# Mutating a minibinder against a PH domain-containing protein

The target is a PH domain-containing protein from Actinomycetes.

Target sequence: METETAAADQEPRPVVDGPVFEVSDRRSSITVDGTGVIFRLDDETAEFDWPEIGAVETNTPRFGRRLSVSVYTTSRRSYDVHIEAPSRSLLKQWVTDLDTALDSYFEDTKTTD

Starting binder sequence: SEEVEKLIEYFKRELEEAETRAQIIFALLEAFNAAIELKRNGKDEDAYKMMDFALEQYKKYAGKKIKLLGALNRAIEAFKGTKYEEILKKLLNQ

Predicted starting complex, target first:
Amino acid sequence: METETAAADQEPRPVVDGPVFEVSDRRSSITVDGTGVIFRLDDETAEFDWPEIGAVETNTPRFGRRLSVSVYTTSRRSYDVHIEAPSRSLLKQWVTDLDTALDSYFEDTKTTD
Amino acid sequence: SEEVEKLIEYFKRELEEAETRAQIIFALLEAFNAAIELKRNGKDEDAYKMMDFALEQYKKYAGKKIKLLGALNRAIEAFKGTKYEEILKKLLNQ
Repeated sequence: METETAAADQEPRPVVDGPVFEVSDRRSSITVDGTGVIFRLDDETAEFDWPEIGAVETNTPRFGRRLSVSVYTTSRRSYDVHIEAPSRSLLKQWVTDLDTALDSYFEDTKTTD
Repeated sequence: SEEVEKLIEYFKRELEEAETRAQIIFALLEAFNAAIELKRNGKDEDAYKMMDFALEQYKKYAGKKIKLLGALNRAIEAFKGTKYEEILKKLLNQ
């Protein structure tokens, strides 16, 4: 049963199997789960359900501890979030965990029949 | 076909003239979608030309840090059984 509106509305966040990636700093956060991706900056929130995401790009600098994530939507808009990790070691872990979460939700495209 | 060659030239110009990362990413997505459409319509030779182009441009402009999410999955399905299947699976899992 894949009715777009029912799935979108049923956010009582369904119990979702699979990895949840969530990291934050003082002002910003990103959440990745079975429903999609959520960016937060201060009081602002941008939510993206998986069907509306065309691409996700991850970038880290040669120097510093910033994780940058960009979402490119099927409506040809782009959104970015930047999150400072406490250390470069944790930044590397964040990148690995994010990559795992993204692969999980896109390689696993089954919905209920 | 001449139509595919013109479409390839269009995408190439869009990529060369892009001023933002977003413009590059959207052009890449459209190139993969064009290859998928050609393959689904049974235009295999044109689809292979477009897919070769899309993969070449992806290597040139995108690098390893991007996941072209739905497009790569649809491309894997459309190009199943061709040499492109394994190439695309590697891109998806990088």

All structures and binding outcomes here are computed, and none has been tested by experiment.

## The loop and helix 2 against the target's strands

The first design mutates the binder from K to R at position 65 and N to Q at position 93. K65, in a loop, rests against target T58 and shares a backbone hydrogen bond with it, while N93 in helix 5 grazes target D103. The pair is expected to reduce affinity, so the starting binder remains the parent sequence, the one on which further mutations are made. R65 keeps both contacts and Q93 has no lasting partner. Binder K67, however, loses its salt bridge to target D99, which may account for the setback.

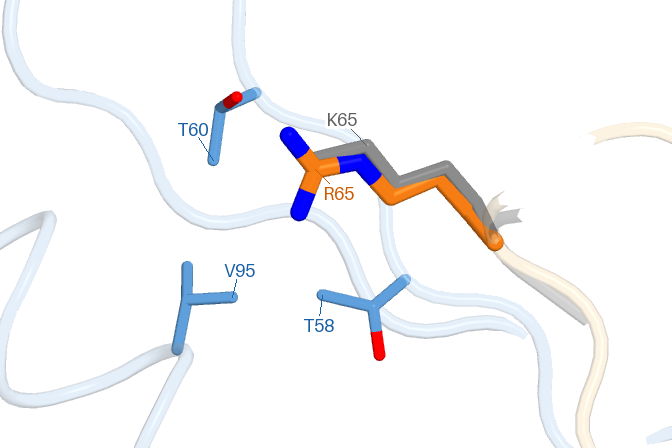
K to R at position 65 near target T58, T60 and V95, with the old side chain gray, the new one orange and target residues blue. These views use one predicted model apiece and draw its polar contacts as dashes; some don't hold up in repeat predictions, and the text doesn't count them.

Next come F to Y at position 26 and L to R at position 92. F26 in helix 2 lies against target Y72, R76 and R77, and L92 in helix 5 just reaches target D103. The prediction is about level with the parent sequence, which is kept. Y26 still meets target Y72 and R76 and hydrogen-bonds to the backbone of target T73 and R77. R92 makes no stable contact, and binder K67 gains one with target F106. New hydrogen bonds may only repay the cost of removing water from the groups involved.

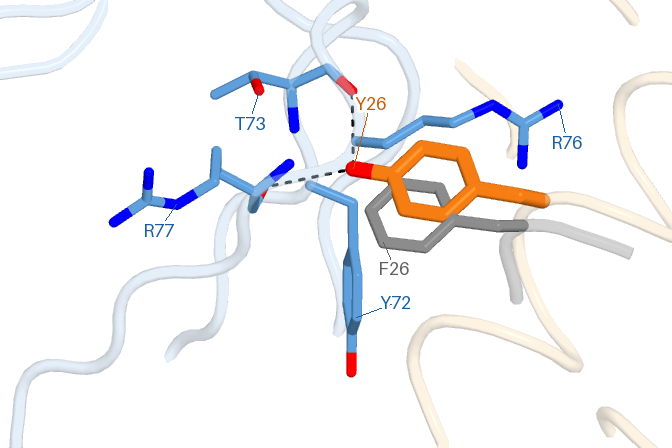
F to Y at position 26, with target Y72, T73, R76 and R77.

R to N at position 21 is paired with L to M at position 92. R21 in helix 2 forms a salt bridge with target E57, whereas L92 only brushes target D103. This design comes out far behind in the prediction, with no reliable placement on the target. Short, neutral asparagine cannot replace the salt bridge, making it the likelier cause.

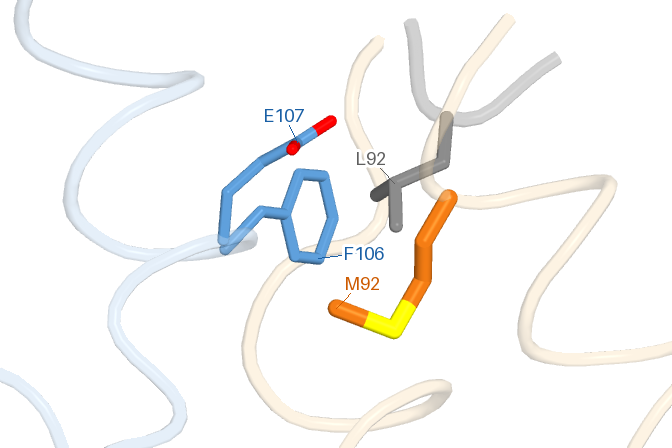
L to M at position 92, near target F106 and E107.

Another design makes R to K at position 21 and F to K at position 26, replacing the partner of target E57 and the ring against target Y72, R76 and R77. It is expected to reduce affinity sharply, and the bound arrangement is uncertain. K21 keeps the charge with less reach, while K26 brings a positive charge toward two target arginines. Either could be harmful.

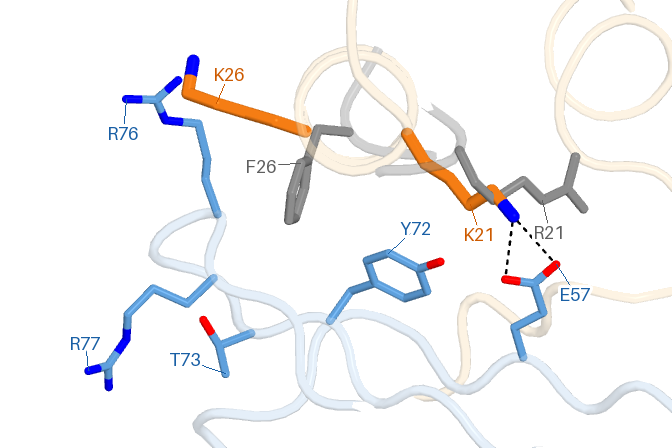
R to K at position 21 and F to K at position 26, with target E57, Y72, R76 and R77.

## Around the junction of the loop and helix 4

L to M at position 68 accompanies L to A at position 69. L68 in the loop lightly touches target G54 and A55. L69 in helix 4 has a backbone hydrogen bond to target G54 and nestles against target A55, V56 and F106. The design comes out ahead in the prediction and becomes the parent sequence.

M68 now sits against target A55, and A69 retains only target F106. Binder K67 also meets F106 but loses its packing and salt bridge with target D99. With so much lost, the contacts do not readily explain the gain. Flexible methionine beside small alanine may simply fit this junction more comfortably.

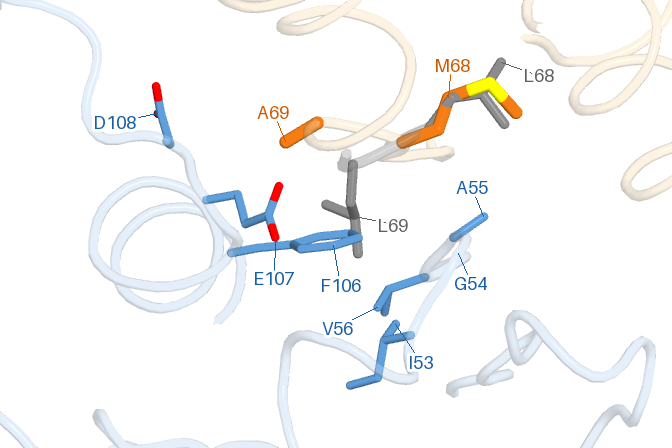
L to M at position 68 and L to A at position 69, with target G54, A55, V56 and F106.

On this background, a design tries M to Q at position 68 and L to V at position 92. M68 leans on target A55, and L92 has no persistent contact. Predicted affinity falls steeply, and no convincing complex emerges. Polar glutamine may suit the methyl group of target A55 poorly, though valine, which is less favorable in helices, could also unsettle helix 5.

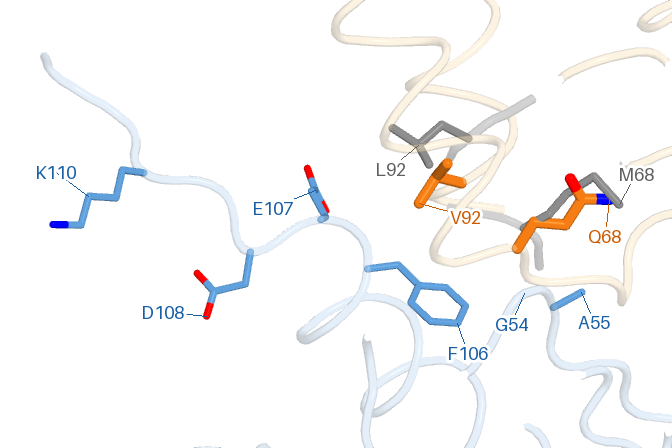
M to Q at position 68 and L to V at position 92, with target G54, A55, F106 and E107.

G to M at position 70 comes with L to E at position 92. G70 in helix 4 skims target F106 and E107, while L92 has no regular partner. The design falls behind in the prediction. M70 only grazes target W50, I53 and G54, and E92 grazes target D103, F106 and E107. Binder K67 regains packing with target D99, and binder N73 hydrogen-bonds to the backbone of target F106. Placing glutamate near two acidic residues may outweigh those additions.

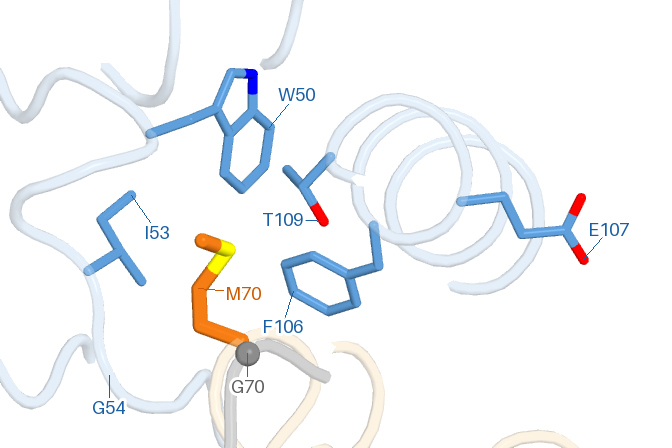
G to M at position 70, among target W50, I53, G54, F106 and E107.

## Helix 2 and the contacts along the loop and helix 4

The next mutations are R to I at position 21 and N to T at position 73. R21 lies against target E57 in a salt bridge, and N73 in helix 4 hydrogen-bonds to the backbone of target E107. Together they are expected to reduce affinity greatly, and the binder cannot be placed with confidence. Isoleucine offers no charge and threonine has less reach than asparagine, so both polar anchors may be lost.

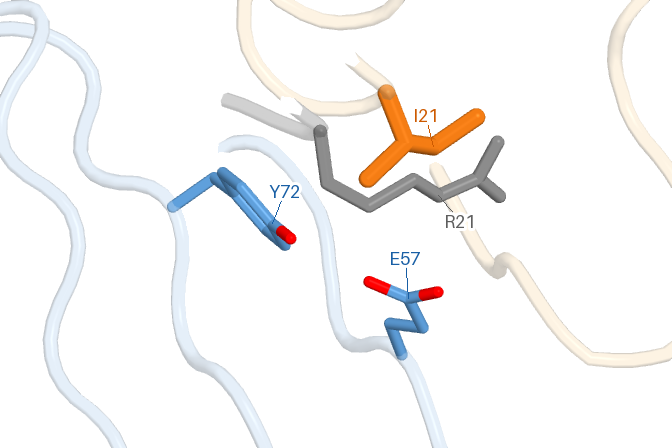
R to I at position 21, beside target E57 and Y72.

I to L at position 25 and M to F at position 68 alter the residues lying against target Y72 and A55, respectively. The design lands far behind in the prediction, without a dependable binding mode. Both replacements are hydrophobic, so the trouble may be shape: leucine branches differently, and phenylalanine is broader and stiffer than methionine.

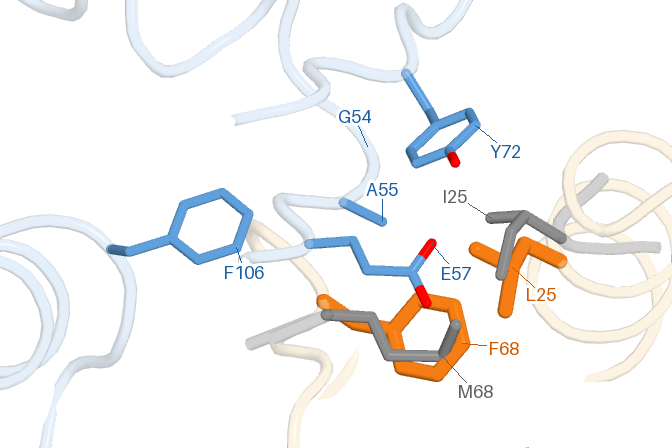
I to L at position 25 and M to F at position 68, with target G54, A55, E57 and Y72.

A to Y at position 22 is combined with A to Y at position 69. A22 in helix 2 touches target Y72, and A69 touches target F106. A large reduction in affinity is expected, and the model finds no trustworthy fit. One or both sites probably lack room for an aromatic ring.

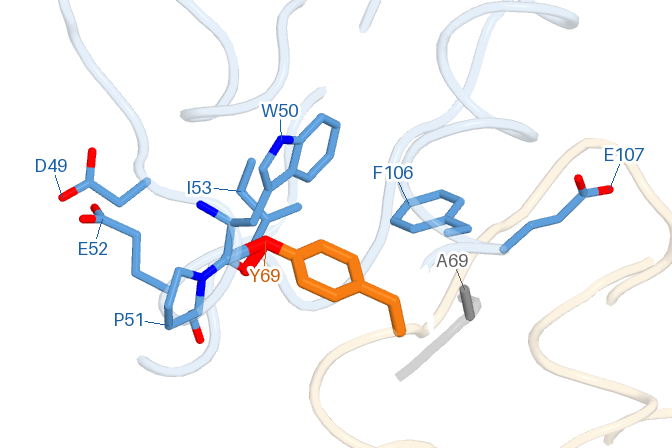
A to Y at position 69, with target W50, I53, F106 and E107.

Another design makes A to P at position 22 and K to G at position 65. A22 rests on target Y72, and K65 at this stage holds target T58 only through its backbone. This pair is expected to enhance affinity, and both mutations enter the parent sequence.

P22 reaches target S78 as well as Y72, G65 keeps the backbone hydrogen bond, and binder L92 settles against target E107. Proline is often tolerated near the beginning of a helix, and its compact ring may fill space here. Glycine may let the loop adjust, since a backbone bond needs no side chain. Neither mutation can be credited alone.

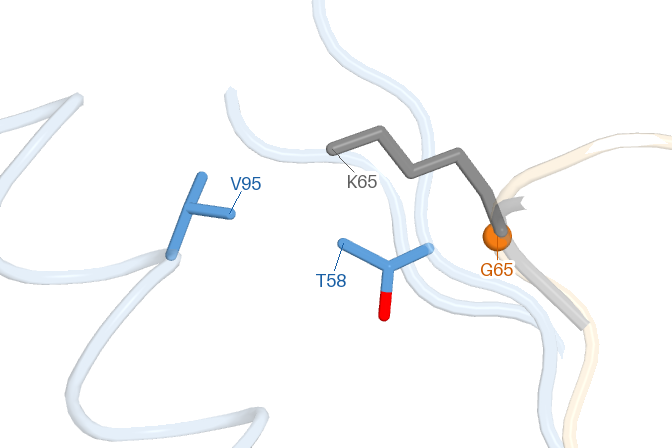
K to G at position 65, near target T58 and V95.

L to S at position 29 is then tried with M to L at position 68. L29 in helix 2 covers target G54, while M68 now only brushes target G54 and A55. The design comes out far behind in the prediction and has no well-defined docking position. Leucine at 68 was tolerated in the starting binder, albeit with different neighbors, so suspicion falls on serine, which is probably too small and polar to cover target G54.

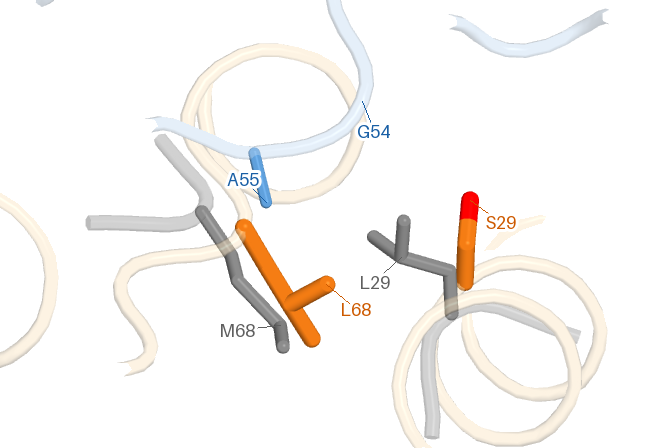
L to S at position 29 and M to L at position 68, with target G54 and A55.

In the loop, G to Y at position 65 joins I to W at position 66. G65 bonds to the backbone of target T58, and I66 lies across target A55 and E57. These mutations are expected to reduce affinity severely, leaving no credible bound structure. Adjacent bulky rings may keep the loop from approaching the target strand closely enough to pair backbones.

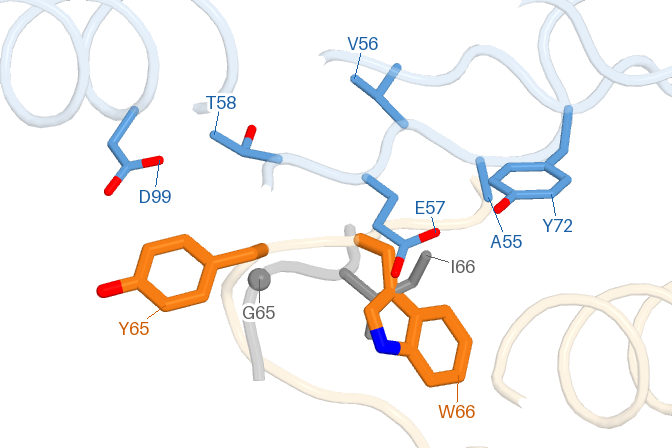
G to Y at position 65 and I to W at position 66, along target A55, V56, E57 and T58.

In helix 2, I to Y at position 25 and L to Y at position 29 replace the side chains on target Y72 and G54, respectively. The prediction puts this design far behind. Y25 contacts target Y72 and E57 and hydrogen-bonds to the latter, and binder M68 closes onto target A55. Y29, however, scarcely reaches target G54 and T74. As with serine, losing leucine's close fit may be costly, even with a new hydrogen bond nearby.

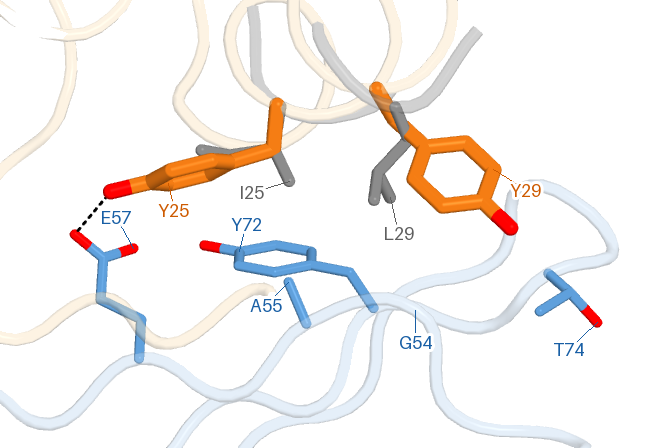
I to Y at position 25 and L to Y at position 29, with target G54, E57, Y72 and T74.

Y to K at position 10 is paired with I to V at position 66. Y10 in helix 1 has no sustained target contact, and I66 touches target A55 and E57. The design comes out ahead in the prediction and takes over as the parent sequence. K10 also stays off the target, V66 keeps only target E57, and binder L92 loses target E107. These contacts do not explain the improvement. Valine might ease crowding, or lysine might complement the target's overall negative charge.

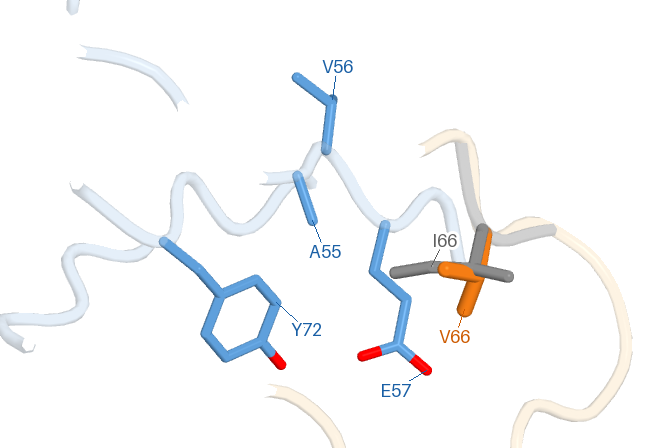
I to V at position 66, with target A55, V56, E57 and Y72.

## The salt bridges

K to Y at position 67 comes with L to N at position 92. K67 in the loop shares a backbone hydrogen bond with target V56, lies along target D99, L102 and F106, and forms a salt bridge with target D103. L92 has no stable contact. The design is expected to reduce affinity by a wide margin.

Y67 keeps the backbone bond and packing and hydrogen-bonds to target D99, while N92 meets target F106. Binder R21 adds packing with target E57, and binder A69 gains contact with target I53 and a backbone bond to target G54. Yet the salt bridge to D103 is gone, suggesting that positive charge matters more to this acidic patch than extra contacts.

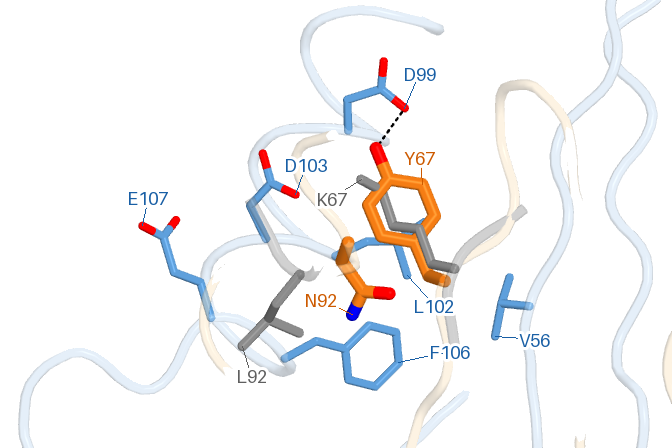
K to Y at position 67 and L to N at position 92, with target V56, D99, L102, D103 and F106.

R to E at position 21 and F to E at position 26 change the salt-bridge partner of target E57 and the ring against target Y72, R76 and R77. This design falls far behind in the prediction. E21 sits against the like-charged target E57, E26 retains only target Y72, and binder P22 loses target S78. New contacts link binder L29, N33 and K67 to target Y72, T74 and E107, respectively, but charge repulsion and lost aromatic packing probably outweigh them.

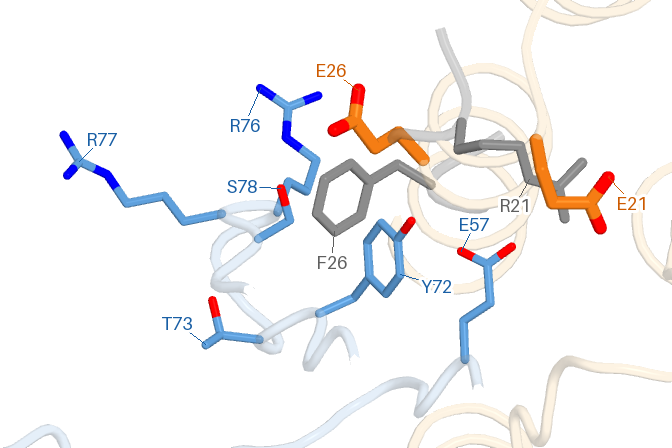
R to E at position 21 and F to E at position 26, with target E57, Y72, R76, R77 and S78.

## The whole interface

The best design comes out far ahead of the starting binder in the prediction, with a confidently modelled interface. It carries Y to K at position 10, A to P at position 22, K to G at position 65, I to V at position 66, L to M at position 68 and L to A at position 69.

Final binder sequence: SEEVEKLIEKFKRELEEAETRPQIIFALLEAFNAAIELKRNGKDEDAYKMMDFALEQYKKYAGKGVKMAGALNRAIEAFKGTKYEEILKKLLNQ

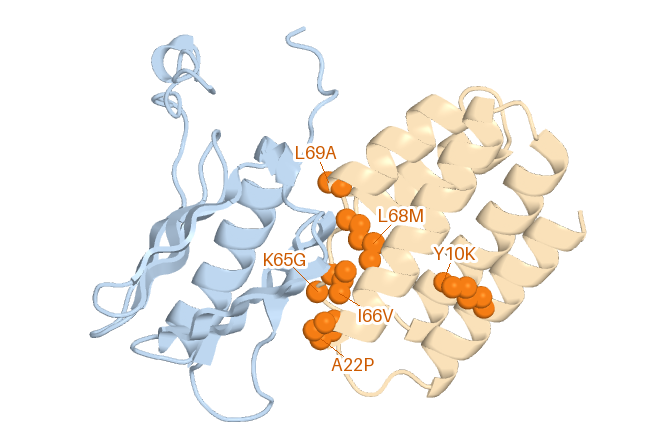
The final complex, with the target pale blue, the binder pale orange and side chains that differ from the start as orange spheres.

The predictions favor a binder loop that pairs its backbone with the target strand, joining positions 65 and 67 to target T58 and V56. Small side chains at binder positions 65, 66 and 69 suit this region, along with a flexible, nonpolar methionine at 68. They also favor complementary charges: binder R21 with target E57, and binder K67 with target D103. Binder E30 pairs with target R76, though it is never varied.

On helix 2, the favored surface has compact P22 and branched I25 against target Y72, an aromatic F or Y at 26 beside target Y72 and R76, and leucine at 29 over target G54. Because the mutations come in pairs, these individual preferences remain inferences. The predictions argue against replacing R21 or K67, putting a charge at 26, exchanging L29 for a small polar residue, or crowding positions 22, 25, 29, 65, 66, 68 and 69 with aromatic rings.